Designing an antibody Fv against a winged helix-turn-helix protein

The target was a winged helix-turn-helix domain-containing protein from Bacillota, and the sequence used may represent just one domain of it.

Target sequence: MRVLTENDYKVMSKILNSKEKTGLSKTTGVTRQYLTEQTNLSYSKVGQALNALIEYGFVDLGIAKSRSKTYFLTTEGMLELKEITQNVIKIKEESDNE

Starting antibody Fv: VH: QVQLQHSGGGLEQPGGSLRISCAASGFTLSDYYTSWVRQAPGKGLQWVSTISRSGRTTHYADSVRGRFTVSRDTSKNMVYLQMNSLRVEDTALYYCVKLSGHRDFWGQGTLVTVSS VL: DIQMTQSPATLSVSPGETVTLSCRASQSASDYLAWYRHKAGQAPMILVSGASRRASGAPARFSGSGYGTEFTLTITSLQSEDFAVYYCLQDYSLPWTFGQGTKVEVK

Folding the sequences together gives this model.
Amino acid sequence: MRVLTENDYKVMSKILNSKEKTGLSKTTGVTRQYLTEQTNLSYSKVGQALNALIEYGFVDLGIAKSRSKTYFLTTEGMLELKEITQNVIKIKEESDNE
Amino acid sequence: QVQLQHSGGGLEQPGGSLRISCAASGFTLSDYYTSWVRQAPGKGLQWVSTISRSGRTTHYADSVRGRFTVSRDTSKNMVYLQMNSLRVEDTALYYCVKLSGHRDFWGQGTLVTVSS
Amino acid sequence: DIQMTQSPATLSVSPGETVTLSCRASQSASDYLAWYRHKAGQAPMILVSGASRRASGAPARFSGSGYGTEFTLTITSLQSEDFAVYYCLQDYSLPWTFGQGTKVEVK
């Protein structure tokens, strides 16, 4: 598996929105397009991040909305974000280009 | 072939110490959170401990906190559980579990027996 | 801490029957609920995660449902390998906790 980068964690952090109550269950999953808008990364980069986060077990597929896949955080994903927020894990820096 | 191989179980006396371990082959264990889960004879499953991917964050059940230490050695693709101040109630089959969203992966377990 | 209570403790049934197992959380676990089948002499096998997502490799006869504090596992057309102990696990908050188990045995 490739090493997770700053952009991967940026995507991961935008899945959770406590005000809108998104990202913590399969019924509150968010779309790739939403994450593209929220991160200002390319649609392709967001897709690559989601695939890696799923392989790591930090993100899972939610219930599709209007034929679009949705994504939510697993418990392990929540723990990983907490560890990042506490500055325990060094994040590999990555450029925003493709 | 993805596998988790246990070692280090055995018999100890109360107050003694034992280290059990879990080695992964076919995948990198430090890509995942790893947990220890145990089952005492005639009882159900109990979560014991979890270690983060980096190994810097650990979590413990109240019944073992202060006595057990979970750690990892990424160069050997291994996770350890150091068990100190053992008690009879620590007698159990200990499983190492790789968590991966809707797919977890369990080793076959190693038996730890604590008796006088 | 979230305590998980399973019912019934023991269920005596015949092969081919459909059964429903229950798991209740002392406080909300959202949909962070997994079901395991544990046959003697083997490692536990995950059947369902996220309350209702059938796990990779789990037979289609297993289905889960629930949200919050009440969860069920339904097994349609019981097979011989389904006579085992079943556990629910909440992985919503630490400490992660299992139910005490439901033993499904042949009548």
């Amino acid at each position: 598996m490739r090493v997770l980068t700053e952009n991967d964690y940026k995507v991961m952090s935008k899945i959770l929105n406590s005000k809108e109550k998104t990202g913590l269950s399969k019924t509150t999953g968010v779309t790739r397009q939403y994450l593209t808008e929220q991160t200002n990364l390319s649609y392709s980069k967001v897709g690559q991040a989601l695939n890696a986060l799923i392989e790591y077990g930090f993100v899972d597929l939610g219930i599709a909305k209007s034929r679009s896949k949705t994504y939510f955080l697993t418990t392990e994903g929540m723990l990983e974000l907490k560890e990042i927020t506490q500055n325990v894990i060094k994040i590999k820096e990555e450029s925003d280009n493709e | 072939q993805v596998q988790l191989q246990h070692s280090g179980g055995g018999l100890e006396q109360p107050g003694g110490s034992l280290r059990i371990s879990c080695a992964a082959s076919g995948f990198t264990l430090s890509d995942y959170y790893t947990s220890w889960v145990r089952q005492a004879p005639g009882k159900g499953l109990q979560w014991v401990s979890t270690i983060s991917r980096s190994g810097r964050t650990t979590h413990y059940a109240d019944s073992v906190r202060g006595r057990f230490t979970v750690s990892r050695d990424t160069s050997k693709n291994m996770v350890y559980l150091q068990m100190n101040s053992l008690r009879v109630e620590d007698t159990a089959l200990y499983y190492c579990v790789k968590l991966s969203g809707h797919r977890d992966f369990w080793g076959q377990g190693t038996l730890v027996t604590v008796s006088s | 801490d979230i305590q998980m209570t399973q019912s019934p403790a023991t269920l005596s049934v015949s092969p081919g029957e459909t059964v429903t197992l229950s798991c209740r959380a002392s406080q909300s676990a959202s949909d962070y609920l997994a079901w395991y089948r544990h046959k003697a002499g083997q490692a536990p096998m995950i059947l369902v995660s996220g309350a209702s997502r059938r796990a990779s490799g789990a037979p289609a006869r297993f289905s889960g449902s629930g949200y919050g504090t009440e969860f069920t596992l339904t097994i349609t057309s019981l097979q011989s390998e389904d006579f085992a102990v079943y556990y629910c696990l909440q992985d919503y908050s630490l400490p992660w906790t299992f139910g005490q188990g439901t033993k499904v045995e042949v009548k």

The site combined helical stretches around Tyr56 and from Thr75 to Glu83, strand residues including Asp60, Phe72 and Leu73, and loop residues such as Met1, Leu24, Lys26 and Phe58. It thus mixed hydrophobic surface with several acidic side chains.

Antibody residues are marked HC for the heavy chain or LC for the light chain, and residues without a prefix belong to the target. Numbering runs sequentially along each chain rather than following an antibody scheme. Every structure and every verdict on binding here was computed, not measured. In each round, a script made changes to the best design so far, called the template, and the variant was ranked against it.

Round 1. HC Tyr33→Ser replaced a CDR-H1 ring that lay against Phe58, Glu76, Leu79 and Glu80, with hydrogen bonds to Glu80 and to the backbone of Leu79 and Glu80. The variant ranked worse and was dropped. It could not be placed reliably on the target, but serine was probably too short to fill the space or reach those polar partners.

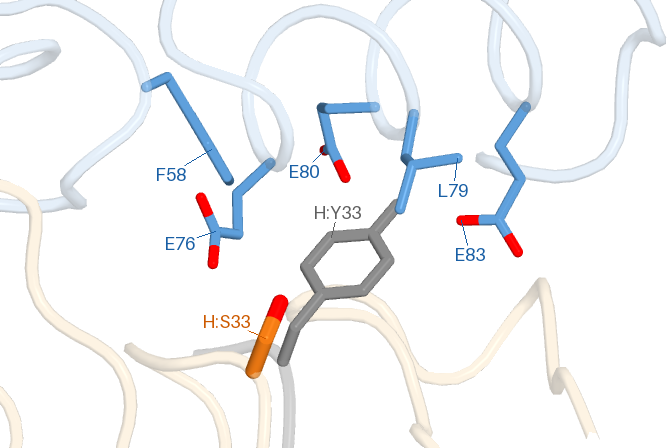
HC Tyr33→Ser overlaid on the template's pose, with the old side chain gray, the new one orange, and target residues Phe58, Glu76, Leu79 and Glu80 blue. The close-ups each come from a single predicted structure, whose polar contacts are dashed; the discussion ignores those that don't recur across predictions.

Round 2. HC Arg56→Ser + HC Leu99→Tyr altered a CDR-H2 arginine that grazed Glu83 and a CDR-H3 leucine that rested on Glu76. The pair ranked worse, so the template stood. No dependable model of the complex emerged. Tyrosine may have crowded Glu76, but this round alone could not separate the two changes.

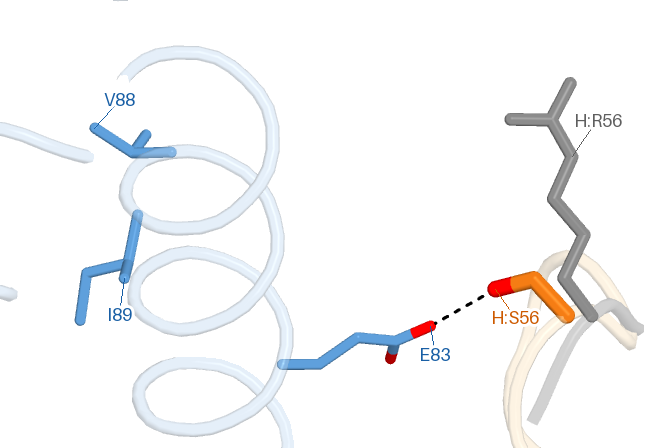
HC Arg56→Ser beside Glu83, Val88 and Ile89.

Round 3. HC Ser54→Ile + HC Ser100→Gln exchanged a CDR-H2 serine hydrogen-bonded to Glu83 and a CDR-H3 serine that only brushed Glu55 and Gly57. This design ranked far better and became the template. HC Gln100 formed a hydrogen bond to the backbone of Glu55, and HC His102 gained one to Asp60, while HC Ile54 hardly met Glu83. Glutamine's longer reach was a plausible explanation, although neither change was tested alone.

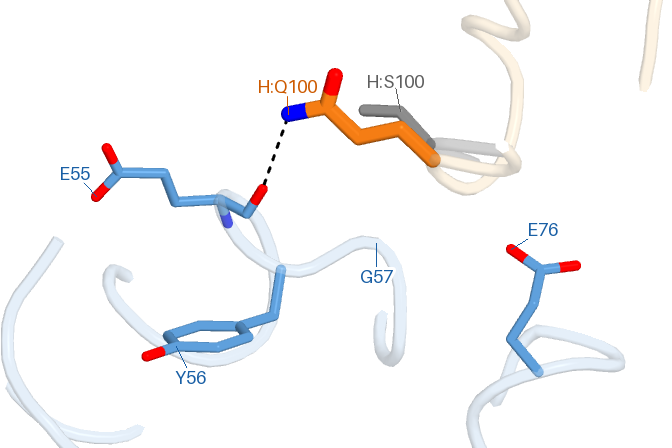
HC Ser100→Gln with Glu55, Tyr56, Gly57 and Glu76.

Round 4. LC Trp96→Phe reduced the CDR-L3 ring that covered Thr75 and Leu79. The result ranked far worse and was discarded. Its position on the target was uncertain. Being aromatic was evidently insufficient here, and the broader surface of tryptophan may have been needed to span both helix residues.

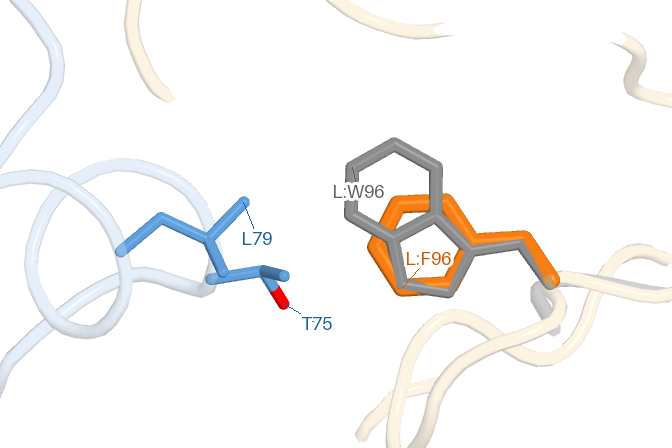
LC Trp96→Phe overlaid on the template's pose, near Thr75 and Leu79.

Round 5. HC Arg56→Phe put an aromatic ring in place of the arginine, then in marginal contact with Glu83 and Asn87. It ranked far worse, leaving the template intact. There was no trustworthy pose to inspect, but a rigid, nonpolar ring was likely a poor neighbor for these polar residues.

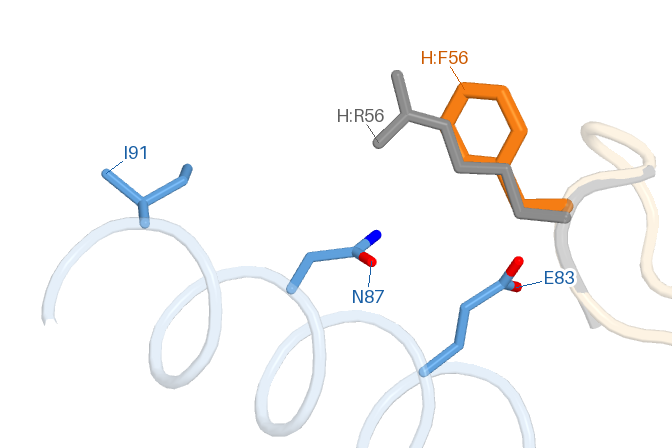
HC Arg56→Phe near Glu83, Asn87 and Ile91.

Round 6. HC Asp31→Tyr + LC Arg53→Asp changed a CDR-H1 residue lying against Met1 and Tyr56, and a CDR-L2 residue with a salt bridge to Asp60 and a hydrogen bond to the Leu61 backbone. The combination ranked far worse and was set aside. The complex could not be modelled with confidence. Placing an acid opposite Asp60 probably turned attraction into repulsion, though the bulky tyrosine could also have contributed.

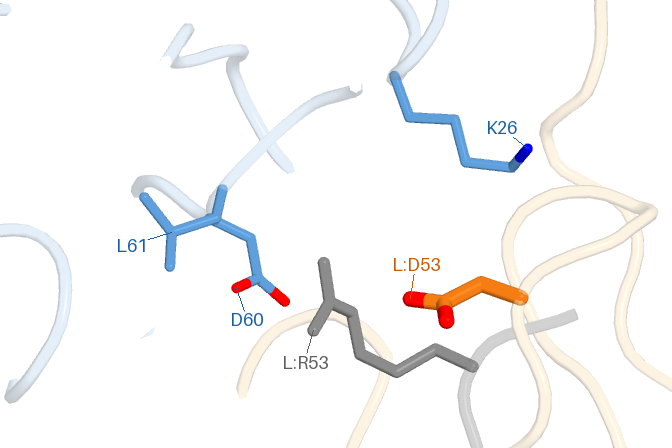
LC Arg53→Asp with Lys26, Asp60 and Leu61.

Round 7. LC Arg53→Trp + LC Trp96→His replaced the same partner of Asp60 and Leu61, along with the ring over Thr75 and Leu79. The variant ranked worse and was not kept. LC Trp53 leaned on Lys26, LC His96 scarcely reached Thr75, and HC His102 settled against Asp60. The new packing apparently did not repay the loss of the arginine's polar bonds and the larger ring's coverage.

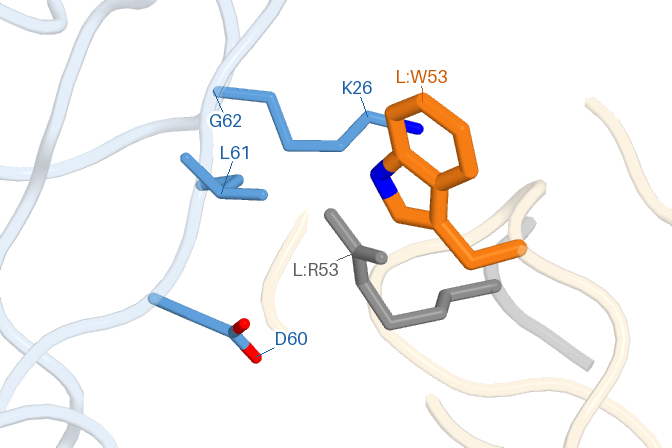
LC Arg53→Trp among Lys26, Asp60, Leu61 and Gly62.

Round 8. HC Arg56→Ser, this time alone, shortened the side chain that skimmed Glu83 and Asn87. It ranked better and was carried forward. HC Ser56 made a hydrogen bond to Glu83, while the backbone of HC Thr57 lost its bond to that residue. A small hydroxyl seemed to serve this glutamate better than a long, loosely engaged positive side chain. The result also cast suspicion on HC Leu99→Tyr in round 2, although the template had changed since then.

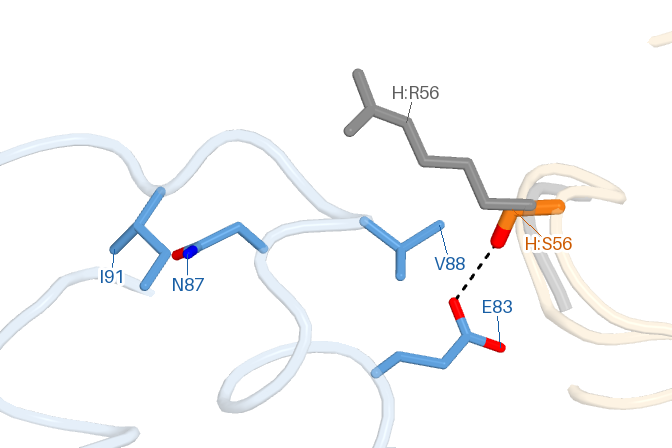
HC Arg56→Ser with Glu83, Asn87, Val88 and Ile91.

Round 9. LC Arg53→Met + LC Asp91→Ser changed an arginine that now rested on Leu61 and bonded to its backbone, and a CDR-L3 aspartate whose own backbone bonded to Thr75. Together they ranked far worse, and the template was retained. No convincing pose was found. Methionine could not have supplied arginine's hydrogen bond, whereas serine could in principle have kept a backbone bond, but the share of each change remained unknown.

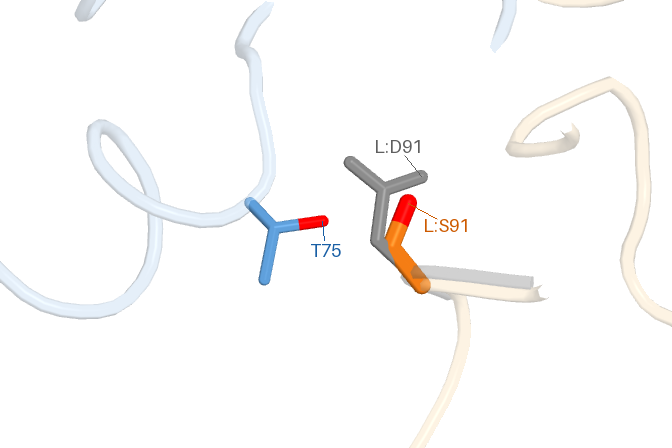
LC Asp91→Ser overlaid on the template's pose, beside Thr75.

Round 10. HC Tyr32→Ser + LC Tyr32→Phe altered the first CDR of each chain. The HC tyrosine touched Met1 and Tyr56. The LC tyrosine nestled among Leu24, Phe72, Thr74 and Met78, hydrogen-bonding to the backbone of Leu24 and Leu73. This variant ranked far worse and was abandoned. Its placement was unresolved, and losing either the HC ring or the LC hydroxyl could have been responsible.

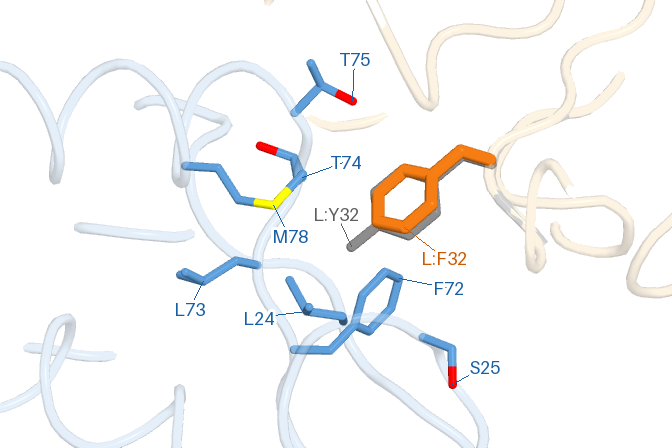
LC Tyr32→Phe overlaid on the template's pose, with Leu24, Phe72, Leu73, Thr74 and Met78.

Round 11. HC Tyr32→His put a smaller, more polar ring where tyrosine met Met1 and Tyr56. The design ranked far worse, so tyrosine stayed. Histidine made only glancing contact with both residues, and the antibody shifted. HC Ile54 came to rest on Glu83, while LC Asp31 lost a salt bridge with Lys26. The tyrosine probably helped to seat the whole Fv, which would explain effects reaching the other chain.

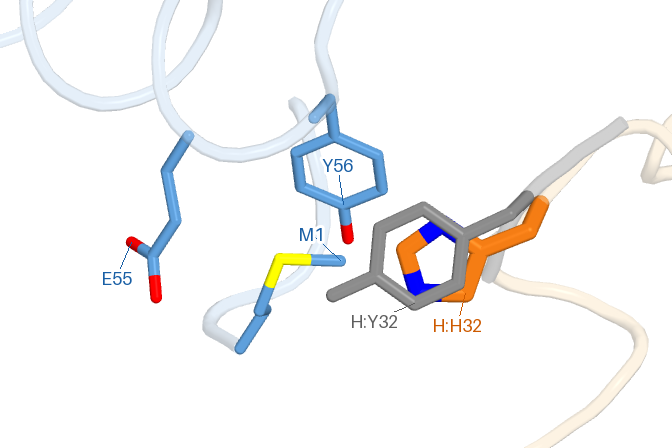
HC Tyr32→His near Met1, Glu55 and Tyr56.

Round 12. HC Arg103→Gly removed a CDR-H3 side chain that hydrogen-bonded to the backbone of the target's Ile54. The change ranked far worse and was rejected. Glycine held no lasting contact, and the losses spread: HC Tyr32 left Tyr56, LC Asp31 lost its salt bridge with Lys26, and LC Arg53 lost its bond to Leu61. Removing an anchor while making the loop more flexible may have loosened the wider interface.

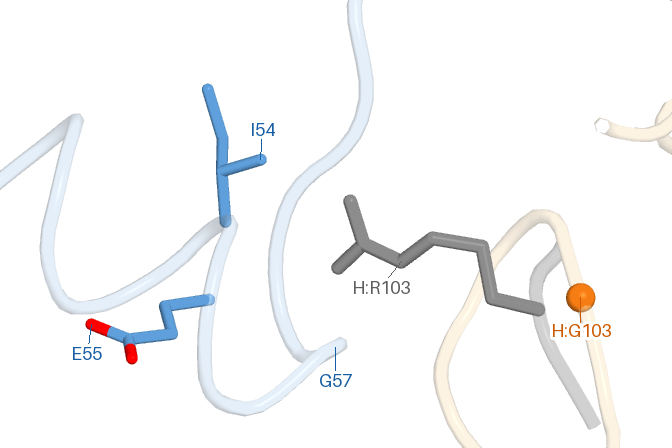
HC Arg103→Gly with the target's Ile54, Glu55 and Gly57.

Round 13. HC Ser56→Asp replaced the hydroxyl bonded to Glu83 with a carboxylate. It ranked worse, and serine remained. The aspartate found no stable partner, presumably because it could not donate the hydrogen bond and was repelled by the glutamate. Of the four residues tried here, the small, neutral donor fared best.

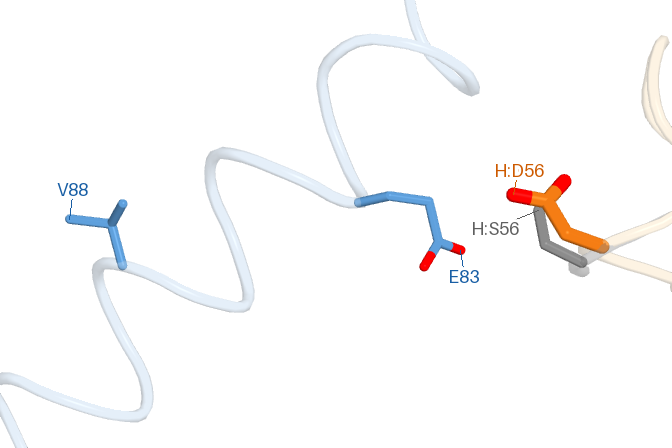
HC Ser56→Asp beside Glu83 and Val88.

Round 14. HC Leu99→Asp introduced an acid where leucine lay against Glu76. The variant ranked far worse and went no further. Although no reliable complex was obtained, lost packing and repulsion from Glu76 were likely causes. Read alongside round 2, this suggested a preference for a medium-sized nonpolar side chain, even next to a charged target residue.

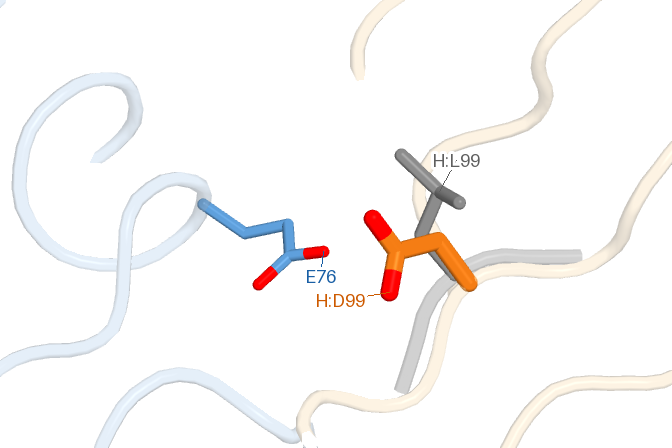
HC Leu99→Asp overlaid on the template's pose, next to Glu76.

Round 15. HC Asp31→Glu added a methylene group to the side chain touching Met1 and Tyr56. This ranked worse, and the template was unchanged. Glutamate kept only the Met1 contact, HC Tyr32 also lost Tyr56, and the salt bridge from LC Asp31 to Lys26 disappeared. Since the charge was the same, the extra length probably disturbed the fit.

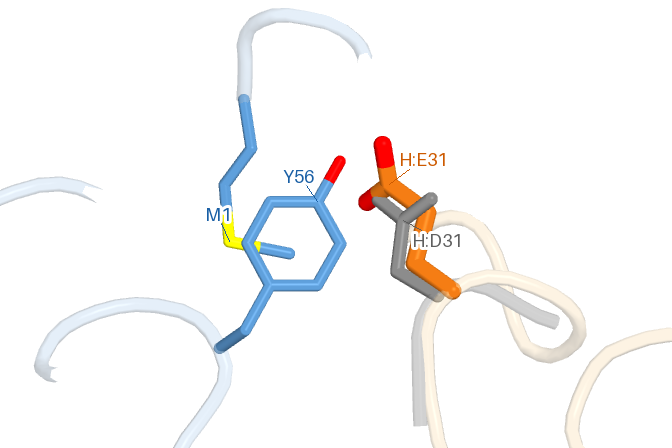
HC Asp31→Glu with Met1 and Tyr56.

Round 16. LC Tyr92→Trp enlarged a CDR-L3 ring that only just reached Thr75 and Met78. The design ranked better and took over as the template. Tryptophan lay against Leu24 and Met78, although LC Tyr32 gave up its hydrogen bond to the Leu24 backbone. Covering these hydrophobic side chains with a broader ring appeared to outweigh that loss.

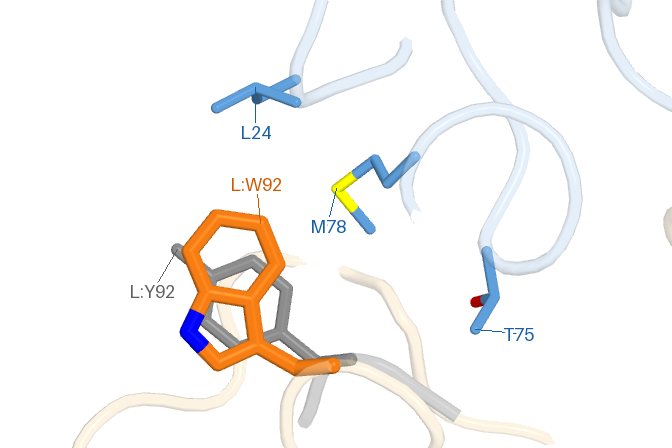
LC Tyr92→Trp among Leu24, Thr75 and Met78.

Round 17. HC Tyr33→Gln + LC Asp31→Asn replaced the ring contacting Phe58, Glu76, Leu79 and Glu80, and a CDR-L1 aspartate that touched Ser25 and held Lys26 by a salt bridge and a bond to its backbone. The pair ranked far worse and was dropped. The antibody adopted a different pose, with HC Gln33 against Val3 and Tyr56 and hydrogen-bonded to Tyr56 and the Leu4 backbone, while LC Asn31 grazed Gln48. Round 1 made the missing tyrosine a reasonable suspect, but its effect was not isolated here.

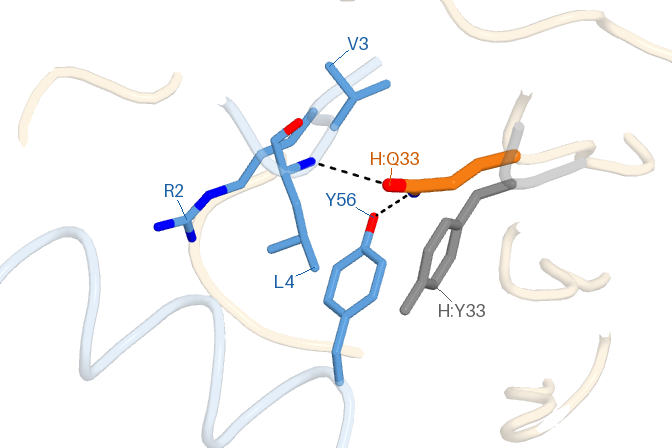
HC Tyr33→Gln with Arg2, Val3, Leu4 and Tyr56, the template overlaid on the variant's pose.

Round 18. LC Asp31→Val exchanged the partner of Ser25 and Lys26 for a small, branched hydrophobic residue. It ranked about the same, and the template was kept. Valine lay against Thr27 and Phe72, while LC Arg53 gained packing with Asp60 and LC Tyr67 with Thr27. In return, HC Leu99 left Glu76, and hydrogen bonds from HC Gly101 to Gly57 and from LC Ser30 to Leu24 were lost. The gains and losses seemingly cancelled.

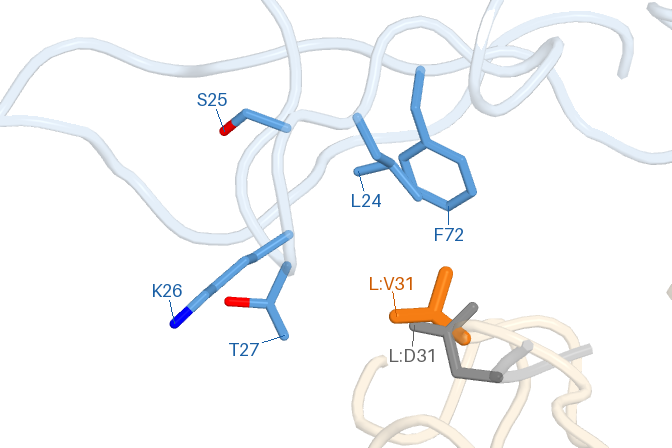
LC Asp31→Val near Leu24, Ser25, Lys26, Thr27 and Phe72.

The best design overall came from round 16 and carried HC Ser54→Ile + HC Arg56→Ser + HC Ser100→Gln + LC Tyr92→Trp. It ranked far better than the starting antibody, and its interface was predicted with confidence.

Final sequence: VH: QVQLQHSGGGLEQPGGSLRISCAASGFTLSDYYTSWVRQAPGKGLQWVSTISRIGSTTHYADSVRGRFTVSRDTSKNMVYLQMNSLRVEDTALYYCVKLQGHRDFWGQGTLVTVSS VL: DIQMTQSPATLSVSPGETVTLSCRASQSASDYLAWYRHKAGQAPMILVSGASRRASGAPARFSGSGYGTEFTLTITSLQSEDFAVYYCLQDWSLPWTFGQGTKVEVK

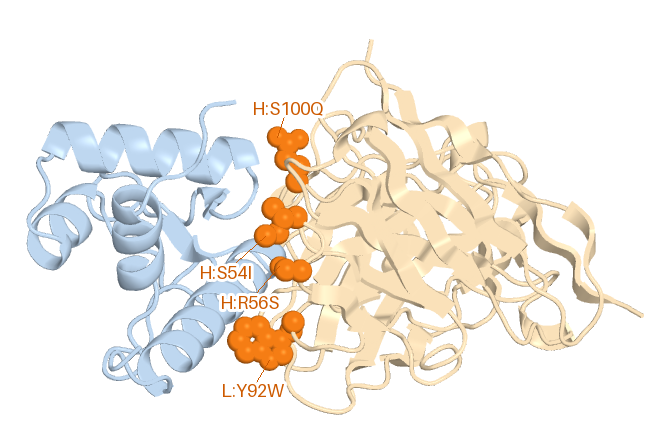
The whole final complex, with the target pale blue, the antibody pale orange, and side chains that differ from the start as orange spheres.

Taken together, the predictions favored a binder that laid large aromatic rings over the target's nonpolar patches: HC Tyr33 at Phe58 and Leu79, HC Tyr32 at Met1 and Tyr56, LC Trp96 at Thr75 and Leu79, and LC Trp92 at Leu24 and Met78. LC Tyr32 also sat deep in the modelled interface, though it was never changed alone. Leucine was preferred at HC 99, and the shorter acid at HC 31.

Around this packing, the predictions favored hydrogen-bond donors of suitable length: a short serine at HC 56 for Glu83, and a long arginine at HC 103 for the backbone of the target's Ile54. Glutamine at HC 100 reached the Glu55 backbone, with its benefit seen only alongside HC Ile54. Arginines paired with the target's acids, LC Arg53 with Asp60 and HC Arg53 with Glu80, although the former was changed only in pairs and the latter never. LC 31 was more tolerant, accepting either aspartate or valine.

The changes to avoid, on these predictions, were shrinking the contact rings, removing the HC Arg103 side chain, putting a bulky residue at HC 56, and placing acids opposite Glu76, Glu83 or, less certainly, Asp60.